Client: The target is a BssS family protein from Pantoea: MNEFNRFTFYPVTGWHIGPLSDHQALVLQFGYVDPDAPDEQALQESRFFGLTLEMARVLVNHLSEQIARAEQETGNVTKQ

The starting minibinder is: SEEQERLWRRYFRLMRRMQRYFWEEQRERGINPDFRFDPEEAEEEEGEGLTEAEAFARHARRYRRQMRRLFRQYLREHPEEWRELRRVHRRLQ

Predicted complex (target, then binder):
């Protein structure tokens, strides 16, 4: 494993989403910024990702769970 | 390290501000991220009709243009926040 690989992520600025009912699927594309790109090229778009409706439901449930965990850890408990 | 942790906190703070800007501006301008296929409208507009995938691609191109315009606005209104985000991003790499 290359020790110089770094974790990098890019701010999501938006998304485009909708069903392809003929295929019982959703298509999702994220918009994001790459701060290393020149300004006029910094706003970028991901590939189109396809999810079956079943996998989309799983993703929604996982997101809900992780949001709840994060909110619980960051300050819903009164400190004495 | 403590410096890395501070840089990540600053990065997330800047990201949160940018995301709020884009979200609020999209709502104010009526920019629609949702695609909904209507086969009757697609047939009326194109004669032979579009498939769902073709209609999605057309909507995605329209959405992309709107978001590009919004990003240019962001660069004009918040150039210092953009420069700082770039600087912190480079240090985290």
């Amino acid at each position: 494993m290359n020790e110089f690989n770094r974790f990098t992520f890019y701010p999501v600025t938006g998304w485009h989403i909708g069903p392809l009912s003929d295929h019982q699927a959703l298509v999702l594309q994220f918009g994001y910024v790459d701060p290393d790109a020149p300004d006029e090229q910094a706003l970028q778009e991901s590939r189109f990702f396809g999810l079956t409706l079943e996998m989309a439901r799983v993703l929604v449930n996982h997101l809900s769970e992780q949001i709840a965990r994060a909110e619980q850890e960051t300050g819903n408990v009164t400190k004495q | 390290s403590e410096e890395q942790e501070r840089l990540w906190r600053r990065y997330f703070r800047l990201m949160r501000r940018m995301q709020r800007y884009f979200w609020e501006e999209q709502r104010e301008r009526g920019i629609n991220p949702d695609f909904r296929f209507d086969p009757e409208e697609a047939e009326e507009e194109e004669g032979e009709g579009l498939t769902e995938a073709e209609a999605f691609a057309r909507h995605a191109r329209r959405y992309r243009r709107q978001m590009r315009r919004l990003f240019r606005q962001y660069l004009r209104e918040h150039p210092e926040e953009w420069r700082e985000l770039r600087r912190v991003h480079r240090r985290l790499q």

Consultant: Every structure and effect on binding here is a computed prediction, not a measurement.

Client: The first step is His89Phe, in the binder's fourth helix, where histidine rests on target Pro35. Which way does binding move?

Consultant: Upward: predicted binding improves, making this the current lead. Phe89 keeps Pro35 and adds target Thr8, Tyr10 and Asp36, while binder Arg90 gains a salt bridge to Asp36. The larger, nonpolar ring probably covers this patch better.

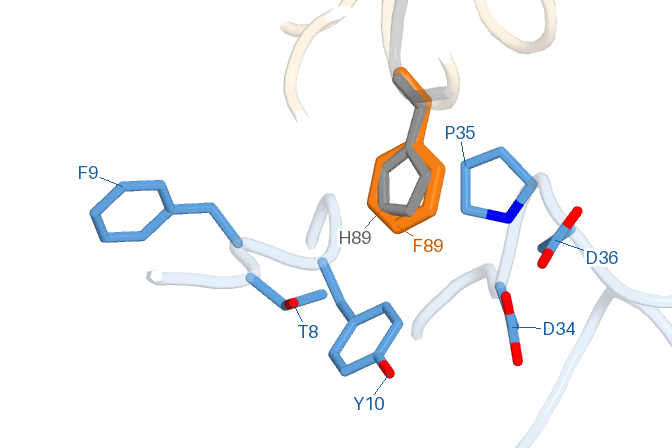
His89Phe beside target Thr8, Tyr10, Pro35 and Asp36, with the old side chain gray, the new one orange and target residues blue. Throughout, dashed lines are the polar contacts of just the one model drawn; the discussion ignores those that don't recur across predictions.

Client: Binder Gln4 has no steady contact, Leu75 grazes target Asp39, and Arg90 pairs with target Asp36. With Gln4Glu, Leu75Gln and Arg90Pro, would binding suffer?

Consultant: Yes, it is predicted to suffer, so the current lead stays. Positions 4 and 75 gain nothing, and Pro90 only brushes Asp36. Losing the salt bridge and putting proline in a helix are plausible causes, though neither is isolated.

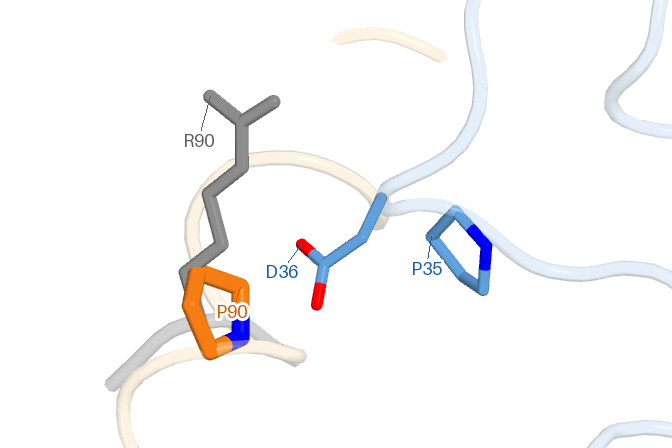
Arg90Pro beside target Pro35 and Asp36.

Client: Arg64, in the binder's third helix, forms a salt bridge with target Glu45. Does Arg64Phe weaken binding?

Consultant: No, it is predicted to strengthen it, and the mutation is kept. Phe64 lies across target Gln29, Phe30, Gly31 and Glu45, while binder Arg68 takes over the salt bridge. A flat ring likely suits the strand surface, where glycine leaves room.

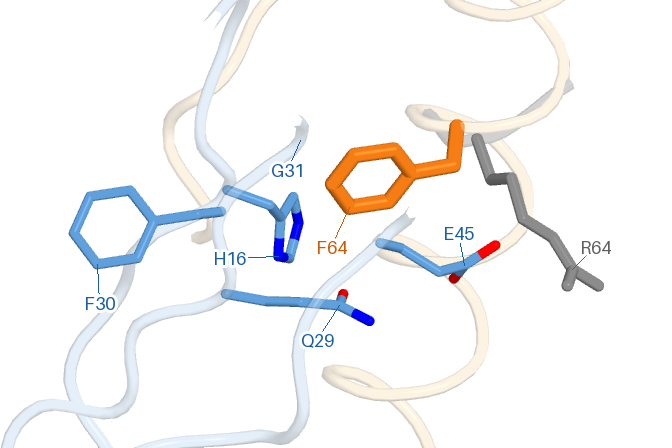
Arg64Phe with target Gln29, Phe30, Gly31 and Glu45.

Client: Binder loop residue Pro33 sits against target Trp15 and makes a backbone hydrogen bond with target Ile17. Does Pro33Tyr weaken or strengthen the grip?

Consultant: It weakens the modelled grip, so proline stays. Tyr33 keeps both contacts and also leans on Ile17, but binder Phe35 loses target Gly18 and binder Glu52 stops packing against target Ser21. Proline's rigidity may hold the loop in position.

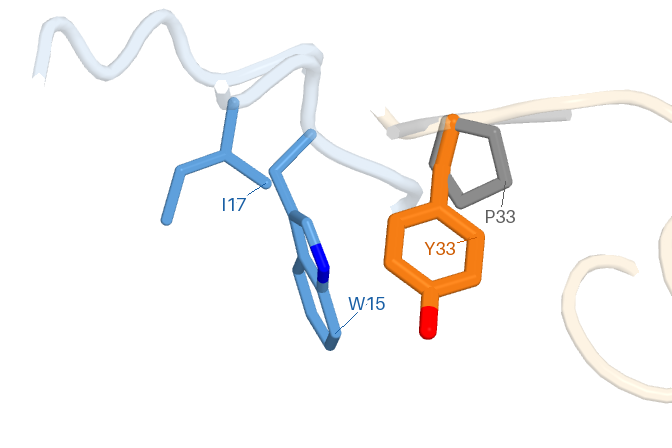
Pro33Tyr beside target Trp15 and Ile17.

Client: Binder Phe64 covers target Gln29 to Gly31 and Glu45, Arg68 meets target Leu43 and Glu45, and Arg90 pairs with target Asp36. What direction does binding take with Phe64Leu, Arg68Ala and Arg90Leu?

Consultant: Sharply downward in the prediction, and all three are dropped. No reliable bound arrangement emerges. Removing a ring and two salt bridges together may be too much, but the blame cannot be divided.

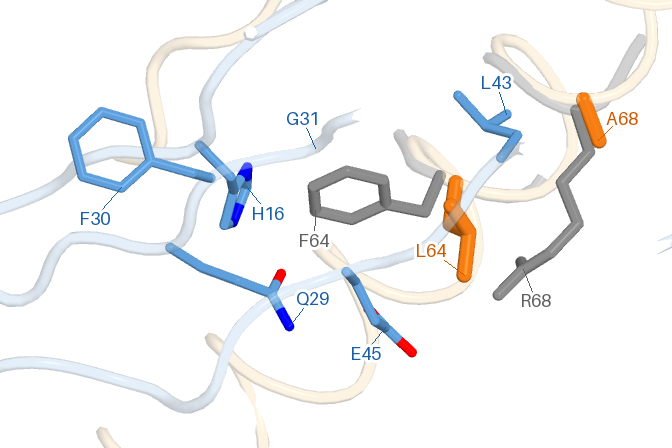
Phe64Leu and Arg68Ala with target Gln29, Phe30, Gly31, Leu43 and Glu45.

Client: Binder Ala60 nestles against target His16 and Phe48, a helical turn from Phe64 on its strand patch. Would Ala60Val with Phe64Met hurt binding?

Consultant: Yes, predicted binding suffers badly, and the current lead stands. Val60 keeps its partners, but Met64 holds only target Glu45, and binder Met18, Phe35 and Glu52 each lose a contact. The missing ring, crowding by branched valine, or both could be responsible.

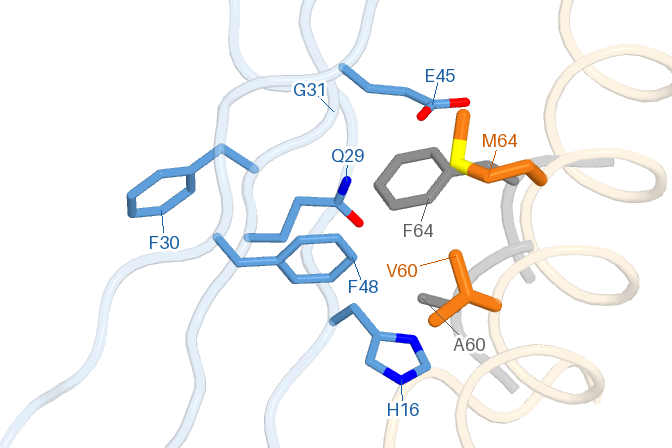
Ala60Val and Phe64Met with target His16, Gln29, Phe30, Gly31, Glu45 and Phe48.

Client: Binder Phe71 contacts target Val33, Ala42 and Leu43, and Phe89 contacts target Tyr10, Pro35 and Asp36. Do Phe71Leu and Phe89His weaken binding?

Consultant: Yes, they are expected to, and neither is kept. Leu71 no longer reaches Val33, and His89 retains only Pro35. Reversing the first step probably costs something, so leucine's share is unclear.

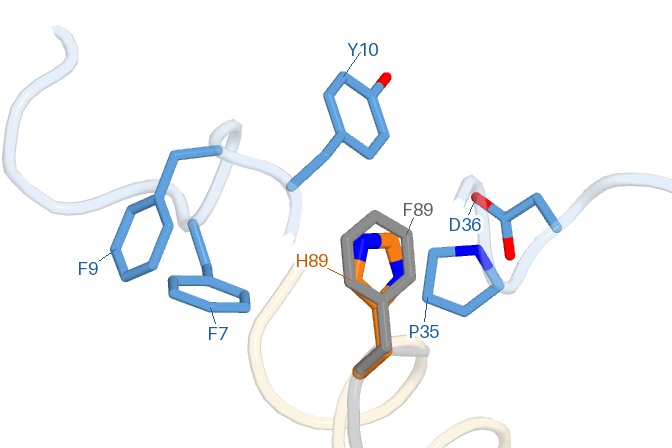
Phe89His near target Tyr10, Pro35 and Asp36.

Client: Gln93, the binder's last residue, only skims target Asn5. Does Gln93Leu loosen or tighten the grip?

Consultant: Neither: the predicted grip is essentially unchanged, so glutamine stays. Leu93 settles against target Thr8, and binder Glu52 gains a hydrogen bond to target Ser21. A chain end may be too mobile for new packing to matter.

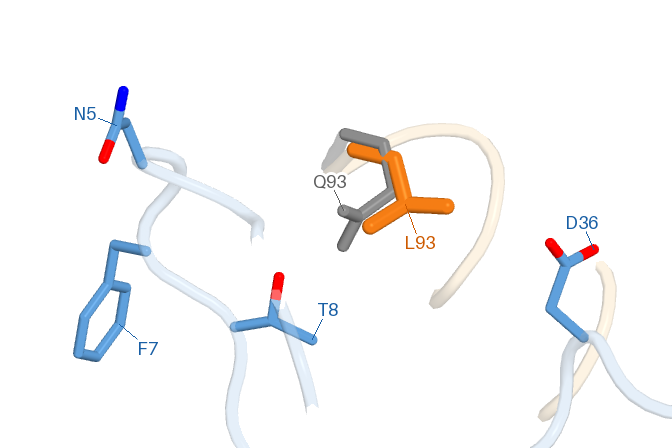
Gln93Leu near target Asn5, Phe7 and Thr8.

Client: Binder Glu52 lies against target Leu20 and Ser21 and hydrogen-bonds to the backbone of Ser21 and Asp22, despite Asp22's like charge. Ala60 touches target His16 and Phe48. Which way do Glu52Ser and Ala60Leu send binding?

Consultant: Steeply downward, by prediction, so both are discarded. The binder finds no dependable placement. Serine may be too short for those backbone bonds, and leucine too bulky for alanine's space; either could explain it.

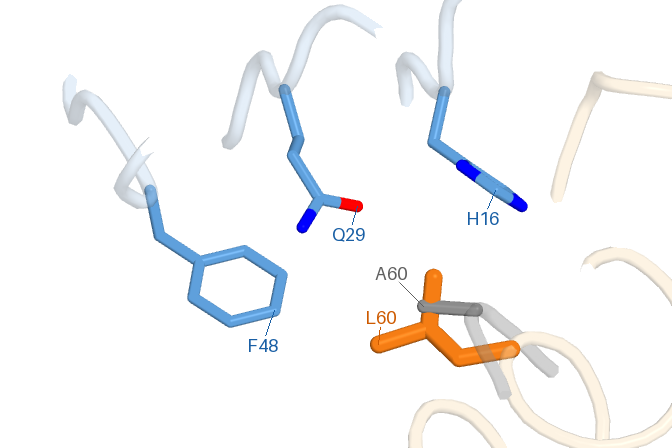
Ala60Leu with target His16, Gln29 and Phe48.

Client: Trp8, in the binder's first helix, rests on target Phe7, and Ala60 still faces target His16 and Phe48. With Trp8Glu and Ala60Ser, would binding suffer?

Consultant: No, predicted binding actually improves, and both enter the current lead. Glu8 has no steady contact. Ser60 keeps Phe48 and hydrogen-bonds to target Gln29, while binder Ala57 also meets Phe48. A small hydroxyl plausibly fits this tight spot, though the gain belongs to the pair.

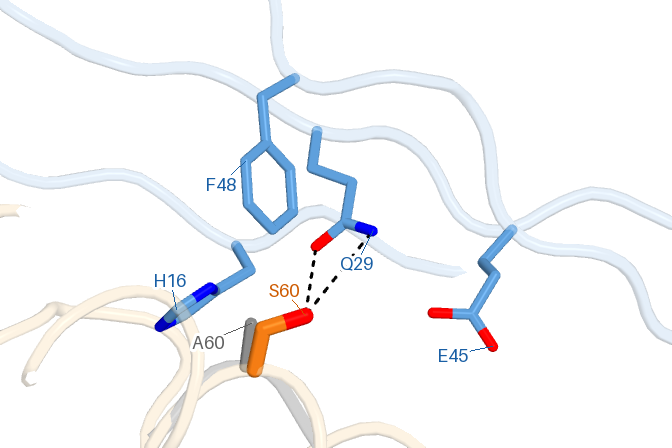
Ala60Ser with target His16, Gln29 and Phe48.

Client: Binder Leu75 has only glancing contact with target Asp39. Does Leu75His weaken binding?

Consultant: No, predicted binding looks unaffected, and leucine stays. His75 hydrogen-bonds to Asp39 and binder Arg86 to the backbone of target Ala37, but binder Trp82 stops packing on Asp39. The gains and loss may cancel.

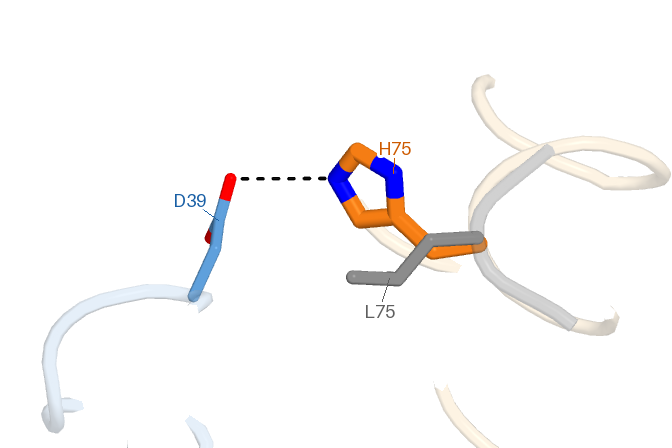
Leu75His beside target Asp39.

Client: Phe56, in the binder's third helix, sits among target His16, Ile17, Val27 and Phe48. Does Phe56Lys weaken or strengthen the grip?

Consultant: It greatly weakens the modelled grip and is rejected. Lys56 hydrogen-bonds to the backbone of target Pro19 and touches target Leu20 and Val27, but abandons the other three. Binder Ala57 also loses Phe48. A flexible, charged chain probably cannot fill this largely nonpolar site.

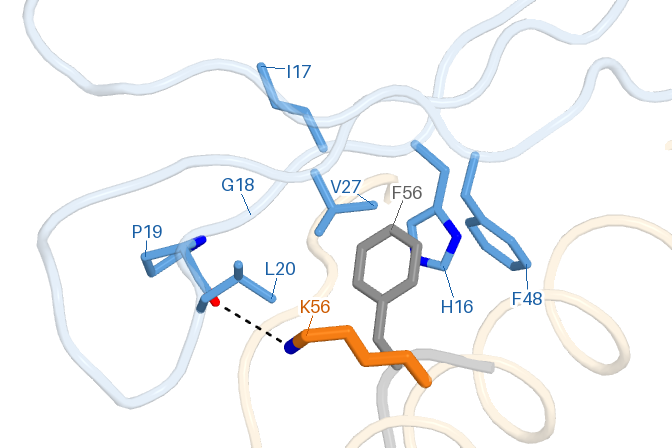
Phe56Lys with target His16, Ile17, Pro19, Leu20, Val27 and Phe48.

Client: Binder Tyr11 leans on target Phe9 and hydrogen-bonds to its backbone. Which way does Tyr11Ile move binding?

Consultant: Neither way in the prediction, so tyrosine remains. Ile11 loses the hydrogen bond but still touches Phe9, as binder Met15 now does. Nonpolar contact seems sufficient here.

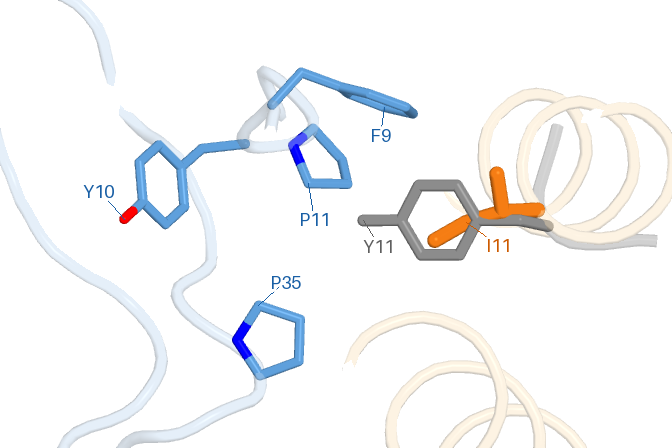
Tyr11Ile near target Phe9, Tyr10 and Pro11.

Client: Binder Ala53 just reaches target Leu20. Would binding suffer with Ala53Leu?

Consultant: No, it is expected to hold steady, and the current lead is unchanged. Leu53 packs against Leu20 and binder Phe35 gains target His16, but binder Glu52 loses its packing on target Ser21. The added bulk seems to trade one contact for another.

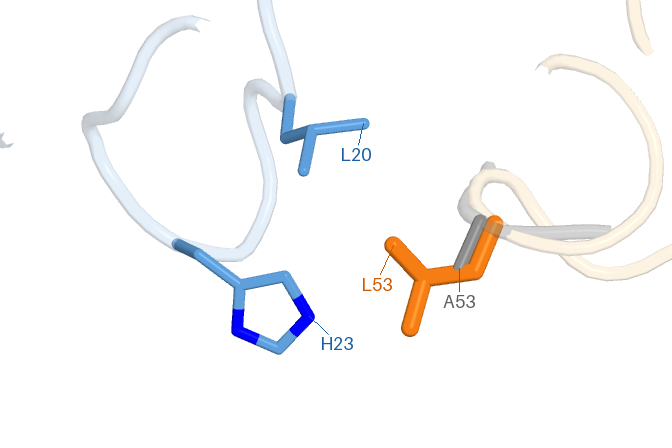
Ala53Leu beside target Leu20 and His23.

Client: Binder Gln4 and Arg36 have no steady contacts, while His59 touches and hydrogen-bonds to target His16. Do Gln4Arg, Arg36Glu and His59Gln weaken binding?

Consultant: No, together they strengthen predicted binding, and all are carried forward. Arg4 brushes target Asn5 and Phe7, Glu36 stays free, Gln59 only grazes His16, and binder Phe35 gains target Leu20. These contacts do not readily explain the improvement.

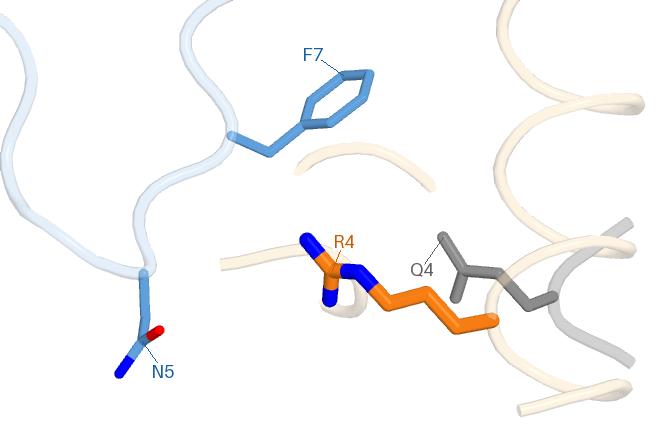
Gln4Arg near target Asn5 and Phe7.

Client: Binder loop residue Asp34 lightly touches target His16 and Ile17, and Leu85 rests on target Pro35. Do Asp34Ile and Leu85Tyr loosen or tighten the grip?

Consultant: They loosen the predicted grip greatly, so neither is kept. Ile34 meets target Trp15, and Tyr85 adds target Pro11. The loop shifts: binder Pro33 and Phe35 make backbone bonds with Trp15, and binder Phe37 with Ile17. Binder Met18 and Gln26 lose target Thr13. This slipped pairing may be the cost, whichever mutation causes it.

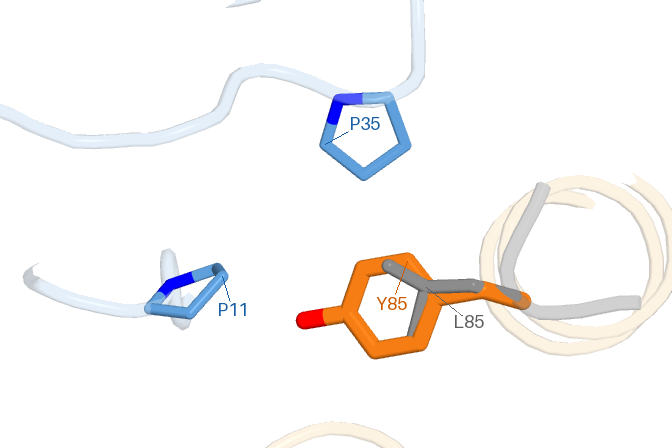
Leu85Tyr beside target Pro11 and Pro35.

Client: Binder Met18 contacts target Pro11, Thr13 and Val33, and Phe71 covers target Val33, Ala42 and Leu43. What direction does binding take with Met18Asp and Phe71His?

Consultant: Strongly downward, as computed, and the current lead holds. Asp18 scarcely reaches its partners, His71 keeps only Leu43, and binder Pro33 loses target Trp15 and Ile17 as the loop slips. Polar side chains probably suit the greasy patch around Val33 poorly.

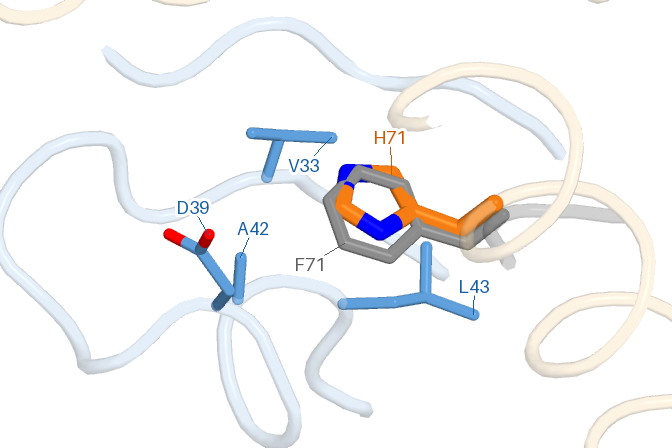
Phe71His with target Val33, Ala42 and Leu43.

Client: Binder Phe56 still lies among target His16, Ile17, Val27 and Phe48. Would Phe56Thr hurt binding?

Consultant: Yes, predicted binding suffers severely, so phenylalanine stays. Thr56 reaches only Phe48, and binder Phe35, Glu52 and Ala57 each lose a contact. As with lysine, removing the ring seems to unsettle the whole neighborhood.

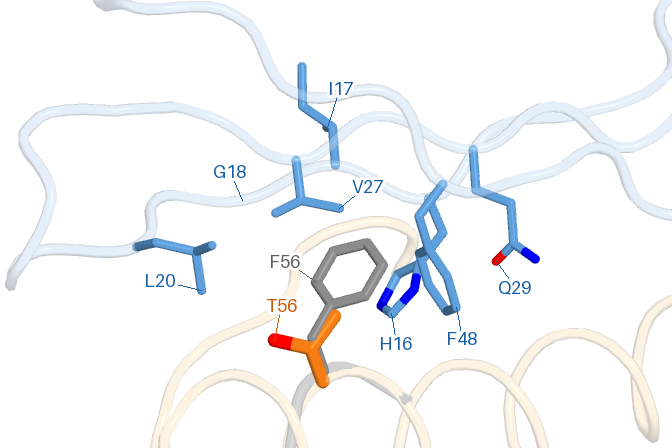
Phe56Thr with target His16, Ile17, Val27 and Phe48.

Client: Which design is best overall?

Consultant: The one carrying Gln4Arg, Trp8Glu, Arg36Glu, His59Gln, Ala60Ser, Arg64Phe and His89Phe. It is predicted to bind far better than the start, with a confidently modelled interface.

Its sequence is: SEERERLERRYFRLMRRMQRYFWEEQRERGINPDFEFDPEEAEEEEGEGLTEAEAFARQSRRYFRQMRRLFRQYLREHPEEWRELRRVFRRLQ

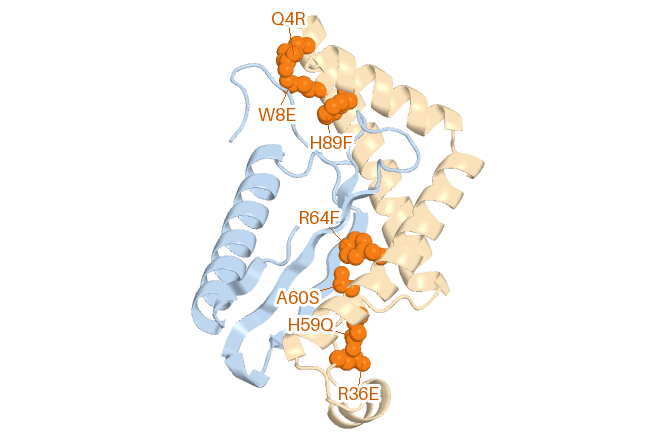
The final complex, with the target pale blue, the binder pale orange and side chains that differ from the start as orange spheres.

Client: What does this target want from a binder?

Consultant: The predictions favor aromatic rings along its strands and neighboring loops. The clearest cases are binder Phe56 among target His16, Ile17, Val27 and Phe48, binder Phe64 over target Gln29 to Gly31, and binder Phe89 by target Tyr10 and Pro35. Nonpolar Met18 and Phe71 around target Val33 also appear favored, as does a small residue at binder position 60, with serine reaching target Gln29, though these changed only in combinations.

The best design also keeps binder Pro33 and Phe35 backbone-paired with target Ile17, and binder Glu52 bonded to the backbone of target Ser21 and Asp22. Binder Arg68, Arg86 and Arg90 pair with target Glu45, Asp39 and Asp36, respectively.

The predictions argue against replacing those rings, putting polar groups near target Val33, crowding position 60 or disturbing the loop. The substitutions tried alone at binder positions 11, 53, 75 and 93 make little predicted difference, so a new contact does not by itself signal a better design.